# Side-chain replacements in a minibinder against a Brucella LprI-like protein

The starting design was a helical minibinder of 67 residues that could not be placed on its target with any confidence, so it had no dependable interface to describe. The target was the lysozyme inhibitor LprI-like N-terminal domain-containing protein of Brucella intermedia, or possibly one domain of it.

Target sequence: MLKYIAIALTAMFFSGSASASSECDNAQDQATMNKCAGQGFQKADKKLNSLYQQLERRLAGNDAKKLLTISQRAWIKFRDAECEFSSSGTEGGTVQPMVYAMCRERLTADRSKQLSEHLKCEEGDLSCPQLSSD

Starting binder sequence: MEEDIEEFKKLLKSGGSLYKVVRMQFKLLYEGVSFDEVKEAIYEYSKDEEMKSKYIKAFELIEKIFQ

Co-folded model of the target and the binder:
């Protein structure tokens, strides 16, 4: 069994273990690596949602808030479609969930950077969304 | 980018988990590091032959994804 755990770094088990950061620090089997990649995406997604909520609250008008929502929904569709496309080379393989999750994590982190830059916009800067001073 | 390459080399030298190495392989490729440069780092800096073999097998699959 121990040697099969090491071999299973290339094999196809999705058995759940306790999820902890130390588990991912030592992950070498595919099932654990898939789980860790999913956790990495979820962490990035939580950060993005927090930044989205901050930006939505700080936008000066309802029209800008609506545009943000439309933009974010379109971007989520793009992220998921792009990551499905870019992970398609693994189609049918057990590595696909990991590749998909890592792609989603990367794009989500990039989007968080974009939203963070909008939060830094100065009042009156016409190249930026207008933020409320309150 | 150069910081990420140095982090990758350090990870390879220490015998980092396959997950951490694969995560760095993707990160470097998304940053535009060439396939050859990533592969050469694995050959040159991996801790031992067993880890090198695992890292290379994973990278060959990743290459197919990016092509």
């Amino acid at each position: 069994m121990l040697k099969y755990i090491a071999i299973a770094l290339t094999a196809m088990f999705f058995s759940g273990s306790a999820s902890a950061s130390s588990e991912c620090d030592n992950a070498q089997d595919q099932a654990t690596m898939n789980k860790c990649a999913g956790q990495g995406f979820q962490k990035a997604d939580k950060k993005l949602n927090s930044l989205y909520q901050q930006l939505e609250r700080r936008l000066a008008g309802n029209d800008a808030k609506k545009l943000l929502t439309i933009s974010q929904r379109a971007w989520i569709k793009f992220r998921d479609a792009e990551c499905e496309f870019s992970s398609s080379g693994t189609e049918g393989g057990t590595v696909q969930p990991m590749v998909y999750a890592m792609c989603r994590e990367r794009l989500t982190a990039d989007r968080s950077k974009q939203l963070s830059e909008h939060l830094k916009c100065e009042e009156g800067d016409l190249s930026c969304p207008q933020l409320s001073s309150d | 980018m150069e910081e990420d390459i140095e982090e990758f080399k350090k990870l390879l030298k220490s015998g980092g988990s396959l997950y951490k190495v694969v995560r760095m392989q993707f990160k470097l490729l998304y940053e535009g590091v060439s396939f050859d440069e990533v592969k050469e780092a694995i050959y040159e800096y991996s801790k031992d032959e067993e880890m090198k073999s695992k890292y290379i097998k994973a990278f060959e699959l990743i290459e197919k994804i990016f092509q």

All structures and effects on binding described here were computed by a prediction model, not measured in a laboratory. Each step altered the working design, meaning the best one so far, and was compared with it.

## Step 1: Position 54

Methionine was put in place of Lys54, in the binder's fourth helix, where the lysine had no identifiable partner on the target. The replacement was predicted to be harmless but brought no gain. It removed a positive charge while keeping a long, flexible side chain. The pose remained uncertain, and Lys54 stayed.

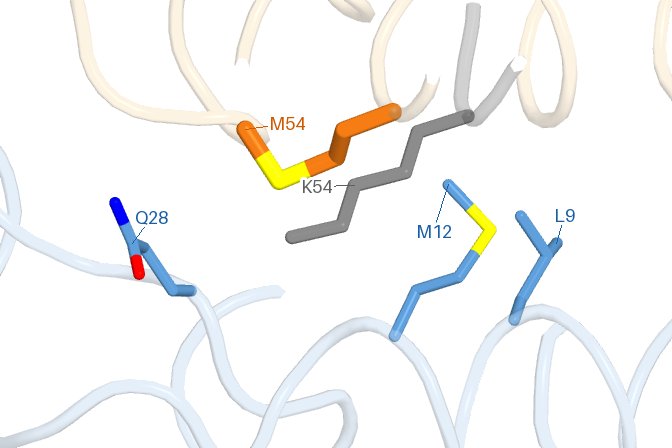
Methionine (orange, the new side chain) in place of Lys54 (gray, the old one), with target residues Leu9, Met12 and Gln28 in blue. Here and below, any dashes link polar atoms that lie close in one sampled model; the text follows the consensus of the predictions, so the two can differ.

## Step 2: Position 19

Aspartate went in place of Tyr19, a second-helix residue whose contacts were undefined. The prediction was that this would be harmful, and the tyrosine was kept. Neither version had a reliable pose, but a short, charged side chain offers little of a ring's packing surface, which may account for the loss.

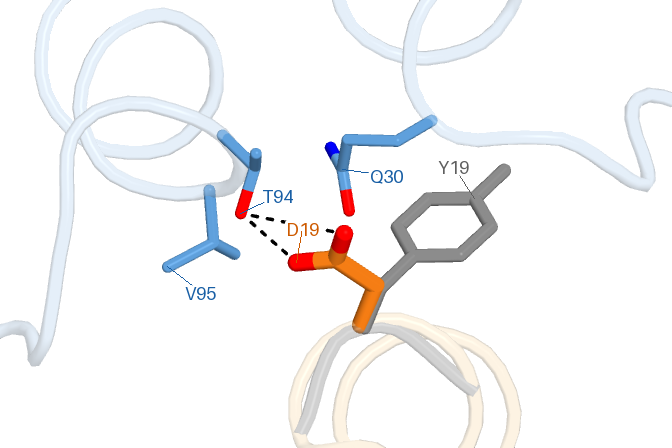
Aspartate in place of Tyr19, the old binder superposed on the new pose, with target Gln30, Thr94 and Val95.

## Step 3: Position 18

Next came isoleucine in place of the binder's Leu18, also in the second helix and also without known contacts. Although the two are isomers, the exchange was predicted to be harmful, and it was dropped. The placement stayed unresolved. Isoleucine branches right beside the backbone, which helices tend to tolerate less well than leucine's more distant fork.

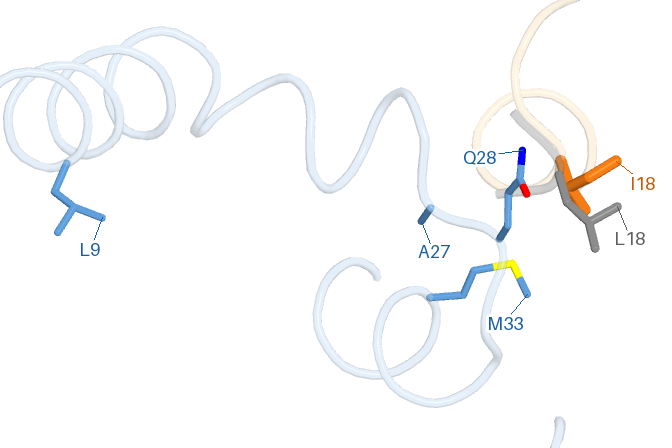
Isoleucine in place of Leu18, with target Leu9, Ala27, Gln28 and Met33.

## Step 4: Position 18

Valine was tried in place of the same leucine, whose partners were still unknown. This too was predicted to be harmful, with no settled pose. Valine shares isoleucine's early branch, so the two results suggested that shape mattered here as well as hydrophobicity. Leu18 remained.

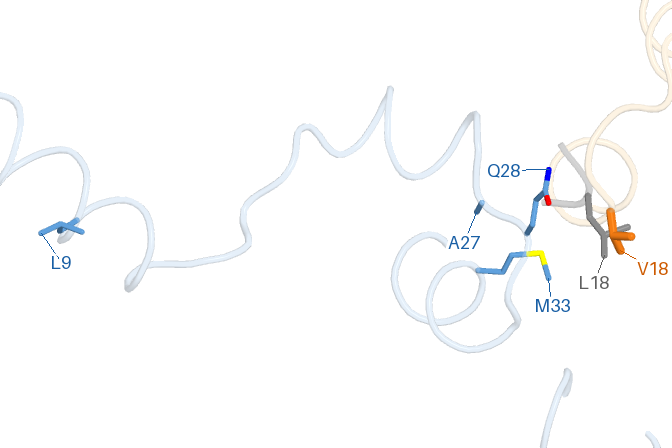
Valine in place of Leu18, with target Leu9, Ala27, Gln28 and Met33.

## Step 5: Position 51

In the binder's fourth helix, asparagine was put in place of Met51, which had no trustworthy contacts. The model found the shorter, polar side chain harmless, though no improvement. The binder still lacked a clear seat, and the methionine was retained.

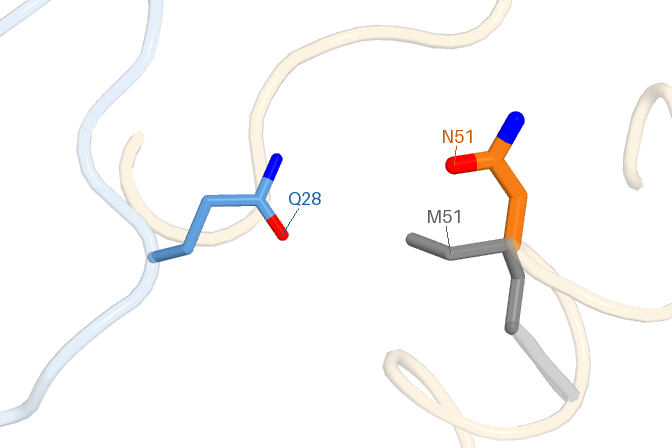
Asparagine in place of Met51, with target Gln28.

## Step 6: Position 51

Phenylalanine in place of Met51 brought a rigid ring to that same unassigned position. Its predicted effect was neutral, the pose was again doubtful, and the working design did not change. With an amide and a ring both tolerated, this position probably had little say in binding.

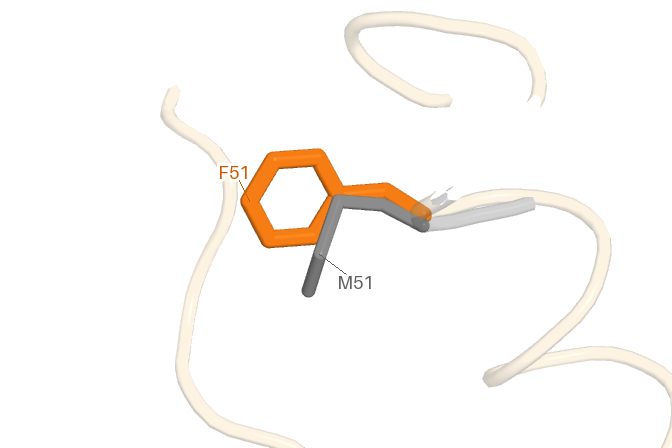
Phenylalanine in place of Met51, the old binder superposed on the new pose, with no target residue near enough to draw.

## Step 7: Position 23

Isoleucine was introduced in place of Arg23, in the binder's second helix, where no partner could be assigned to the arginine. A harmful effect was predicted, so the arginine stayed. The charge, the reach or arginine's greater liking for helices might have been missed, but there were no dependable contacts to decide among them.

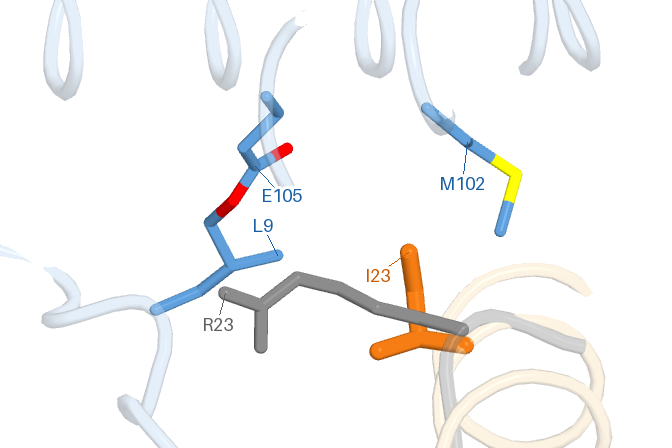
Isoleucine in place of Arg23, with target Leu9, Met102 and Glu105.

## Step 8: Positions 17 and 26

This step combined alanine in place of Ser17, in the loop before the binder's second helix, with threonine in place of Phe26, within that helix. Neither original had established contacts. Together they were predicted to be harmful and were discarded. The pose stayed uncertain, and the cost could not be divided between the lost hydroxyl and the lost ring.

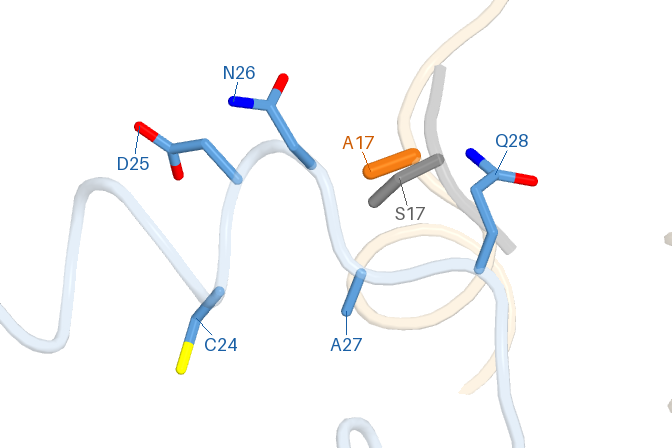
Alanine in place of Ser17, with target residues Cys24 through Gln28.

## Step 9: Positions 20 and 54

Two binder lysines without defined partners were changed, with histidine in place of Lys20 in the second helix and tyrosine in place of Lys54 in the fourth. The pair came out as harmless in the prediction, offering no advantage, and was not adopted. Trading both charges for rings left the placement as unclear as before.

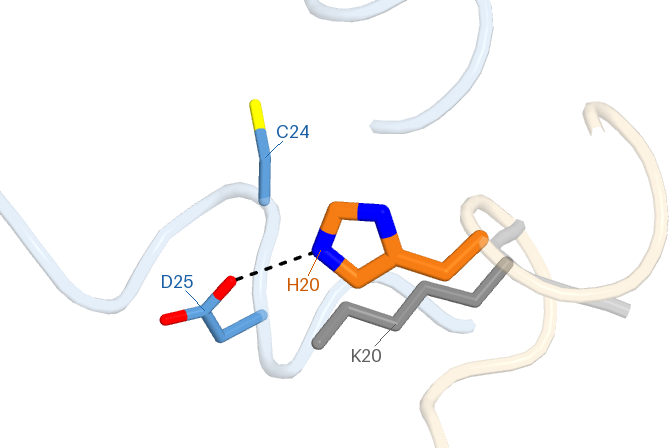
Histidine in place of Lys20, with target Cys24 and Asp25.

## Step 10: Position 20

Serine alone was put in place of Lys20, whose contacts remained unknown. It was predicted to be harmful, and the lysine was kept. No reliable pose emerged. Since the histidine variant had also given up this charge without a net cost, serine's small size seemed the likelier problem, although the second replacement in that variant blurred the comparison.

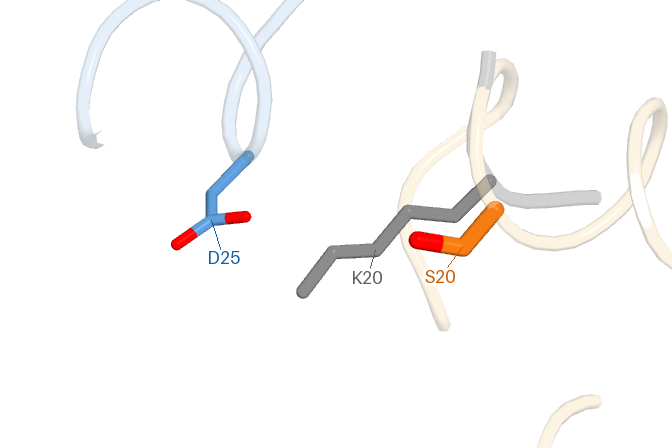
Serine in place of Lys20, with target Asp25.

## Step 11: Positions 27 and 65

Glutamine in place of Lys27, in the binder's second helix, was paired with arginine in place of Ile65, near the end of the fourth. Neither old residue had a clear partner. The model judged the combination harmful, and both were restored. Putting a charge where a hydrophobic side chain had been can be costly, but without a firm pose or separate variants, neither replacement could be blamed.

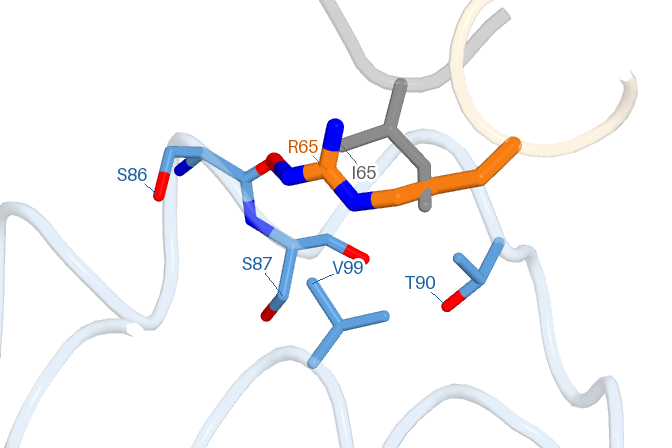
Arginine in place of Ile65, with target Ser86, Ser87, Thr90 and Val99.

## Step 12: Positions 17 and 61

The binder received glutamate in place of loop residue Ser17 and tyrosine in place of fourth-helix Leu61, both still without assigned contacts. This pairing was predicted to be harmful and was set aside. An unwelcome negative charge or an overly bulky ring could have been responsible, and the unsettled pose supported neither explanation over the other.

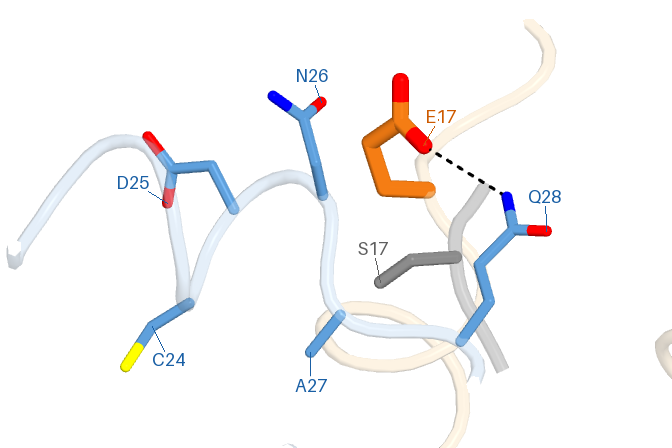
Glutamate in place of Ser17, with target residues Cys24 through Gln28.

## Step 13: Position 17

Asparagine was tried by itself in place of Ser17, whose partners were still undefined. The prediction showed essentially no change, and the binder remained poorly placed. Both residues are small, uncharged and able to form hydrogen bonds in a loop, which may explain the tolerance. The starting sequence was still the working design.

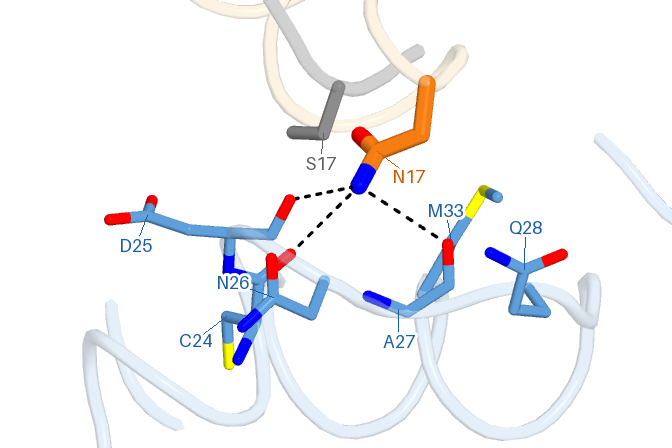
Asparagine in place of Ser17, with target residues Cys24 through Gln28 and Met33.

## Step 14: Positions 20 and 30

Leucine in place of Lys20 was combined with tryptophan in place of Tyr30, toward opposite ends of the binder's second helix. Neither old side chain had dependable contacts. The pair was predicted to be helpful and became the working design.

The binder now had a credible pose. Its Leu20 rested against target Asp25, while its Trp30 lay on target Met102, Cys103 and Arg106. A broad indole ring suits sulfur-containing side chains and the long arm of an arginine, and leucine may have supplied useful bulk at the other end. Because the two arrived together, neither could be given the credit alone.

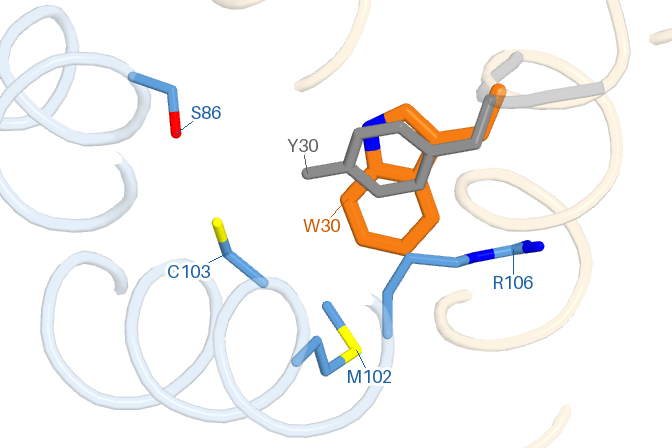
Tryptophan in place of Tyr30, with target Ser86, Met102, Cys103 and Arg106.

## Step 15: Position 19

Isoleucine was put in place of the binder's Tyr19. In the working design, this tyrosine nestled among target Cys24, Ala27, Met33, Cys36 and Ala37, and its backbone was hydrogen-bonded to that of Ala27. The replacement was predicted to be severely harmful, and the tyrosine stayed.

The well-defined pose was gone. Although this patch of the target is nonpolar, a compact, branched side chain apparently could not cover it as a flat ring did.

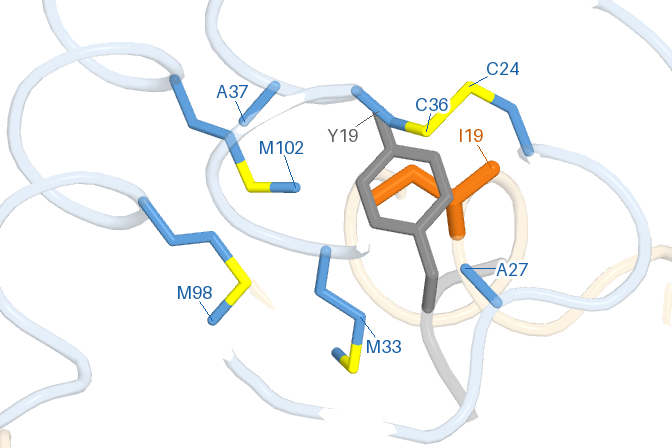
Isoleucine in place of Tyr19, with target Cys24, Ala27, Met33, Cys36, Ala37, Met98 and Met102.

## Step 16: Position 19

Tryptophan was then tried in place of Tyr19, on the same patch of target cysteines, alanines and Met33. The model found it helpful, and it was carried forward.

Trp19 kept the tyrosine's partners and the backbone hydrogen bond to target Ala27, and also reached target Met98 and Met102. Preserving an aromatic face against this sulfur-rich surface probably kept the binder seated. The extra reach may have contributed to the gain, though new contacts alone did not prove that.

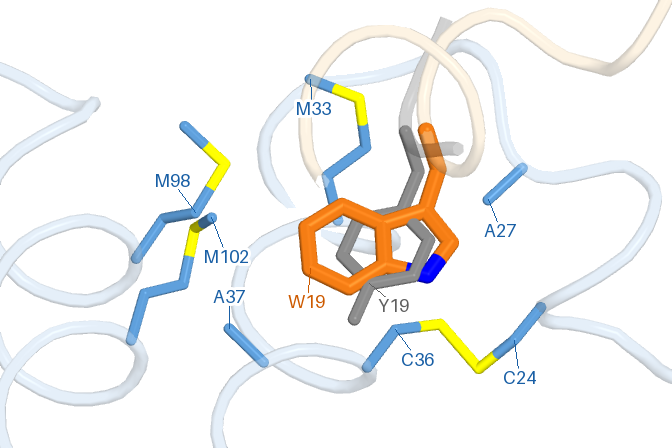
Tryptophan in place of Tyr19, with target Cys24, Ala27, Met33, Cys36, Ala37, Met98 and Met102.

## Step 17: Positions 18 and 19

Isoleucine in place of Leu18 was combined with leucine in place of Trp19. The binder's Leu18 had been lying against target Gln28 and Met33, while Trp19 covered the nonpolar patch from Cys24 across to Met102. The predicted effect was strongly harmful, and both originals were kept.

The binder again lost its defined placement. Isoleucine at 18 had been unfavorable by itself, as had losing the ring at 19, so either or both could have caused the damage.

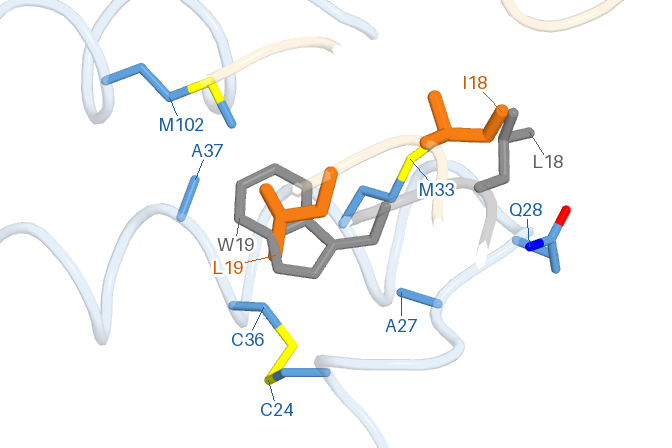
Leucine in place of Trp19 and isoleucine in place of Leu18, with target Cys24, Ala27, Gln28, Met33, Cys36, Ala37 and Met102.

## Step 18: Position 26

Tyrosine went in place of Phe26, a second-helix residue of the binder that touched target Val99 and Met102. Adding this hydroxyl was predicted to be very helpful, and the variant became the working design.

Tyr26 left target Val99 and lay against Met102, Cys103 and Arg106. Its neighbors adjusted too: binder Val22 gained contact with target Met102 as binder Arg23 lost it, and binder Lys27 came to rest against target Arg106, despite their like charges. A ring with a polar tip plausibly suits the boundary between a nonpolar surface and an arginine. No hydrogen bond to the target was seen for the hydroxyl, however, so the contacts only partly explained the size of the gain.

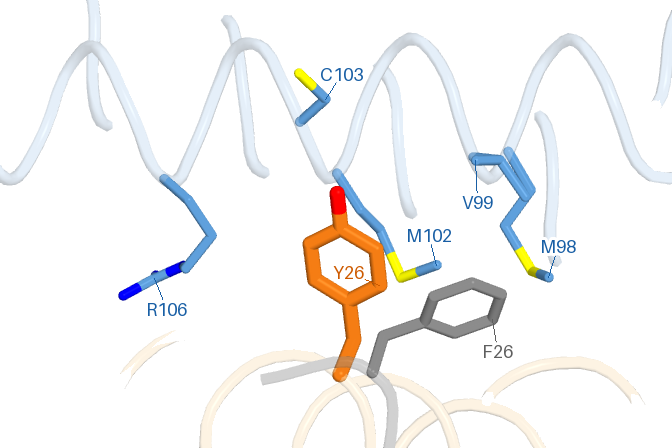
Tyrosine in place of Phe26, with target Met98, Val99, Met102, Cys103 and Arg106.

## Step 19: Position 19

Phenylalanine was put in place of the binder's Trp19, which spanned target Cys24, Ala27, Met33, Cys36, Ala37, Met98 and Met102. The smaller ring was predicted to be harmless, but it was no better, so tryptophan stayed.

Phe19 no longer reached target Met98 or Met102, yet it held the rest of the patch and the backbone bond to Ala27. The ring itself therefore seemed to matter more than tryptophan's reach, at least with Tyr26 present and binder Val22 lying against those same methionines in the working design.

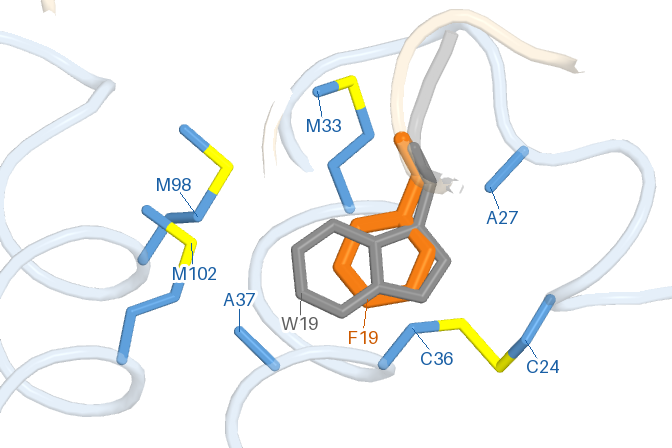
Phenylalanine in place of Trp19, with target Cys24, Ala27, Met33, Cys36, Ala37, Met98 and Met102.

## The resulting design

The best design overall came from step 18. It carried Trp19, Leu20, Tyr26 and Trp30, was predicted to bind far better than the start, and had a confidently modelled interface.

Final binder sequence: MEEDIEEFKKLLKSGGSLWLVVRMQYKLLWEGVSFDEVKEAIYEYSKDEEMKSKYIKAFELIEKIFQ

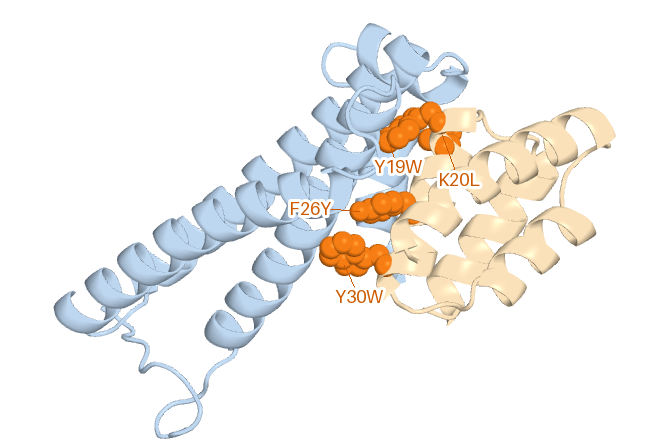
The whole final complex, with the target in pale blue, the binder in pale orange and the side chains that differ from the start as orange spheres.

## What the predictions favored for this target

The predictions favored a binder whose second helix laid aromatic rings along a surface rich in methionine and cysteine. Position 19 needed a ring for the patch around target Cys24, Met33 and Cys36. Tryptophan improved on tyrosine, and phenylalanine matched tryptophan once Tyr26 was present. At 26, tyrosine was strongly preferred to phenylalanine beside target Met102, Cys103 and Arg106. In the final complex, binder Trp30 lay on target Arg106 and Leu107 and formed a hydrogen bond to Asp110, although its benefit was seen only together with Leu20, which sat against target Asp25.

At the start of that helix, leucine was favored at 18, against target Gln28 and Met33, and the backbones of binder residues 18 and 19 both bonded to that of target Ala27. Binder Ser17 bonded to the backbone of target Asp25 and touched Asn26, and asparagine was tolerated at 17 in the starting design. Binder Val22, against target Met33, Met98 and Met102, and binder Ile65, against target Val99, added nonpolar packing, though neither was tested alone.

The clearest thing to avoid was a nonaromatic side chain at 19, even a hydrophobic one. The predictions also disfavored isoleucine or valine at 18, serine at 20 and isoleucine at 23, while the replacements at 51 and 54 made little difference. Those last comparisons were made before the binder had a reliable pose, so they carried less weight as structural lessons.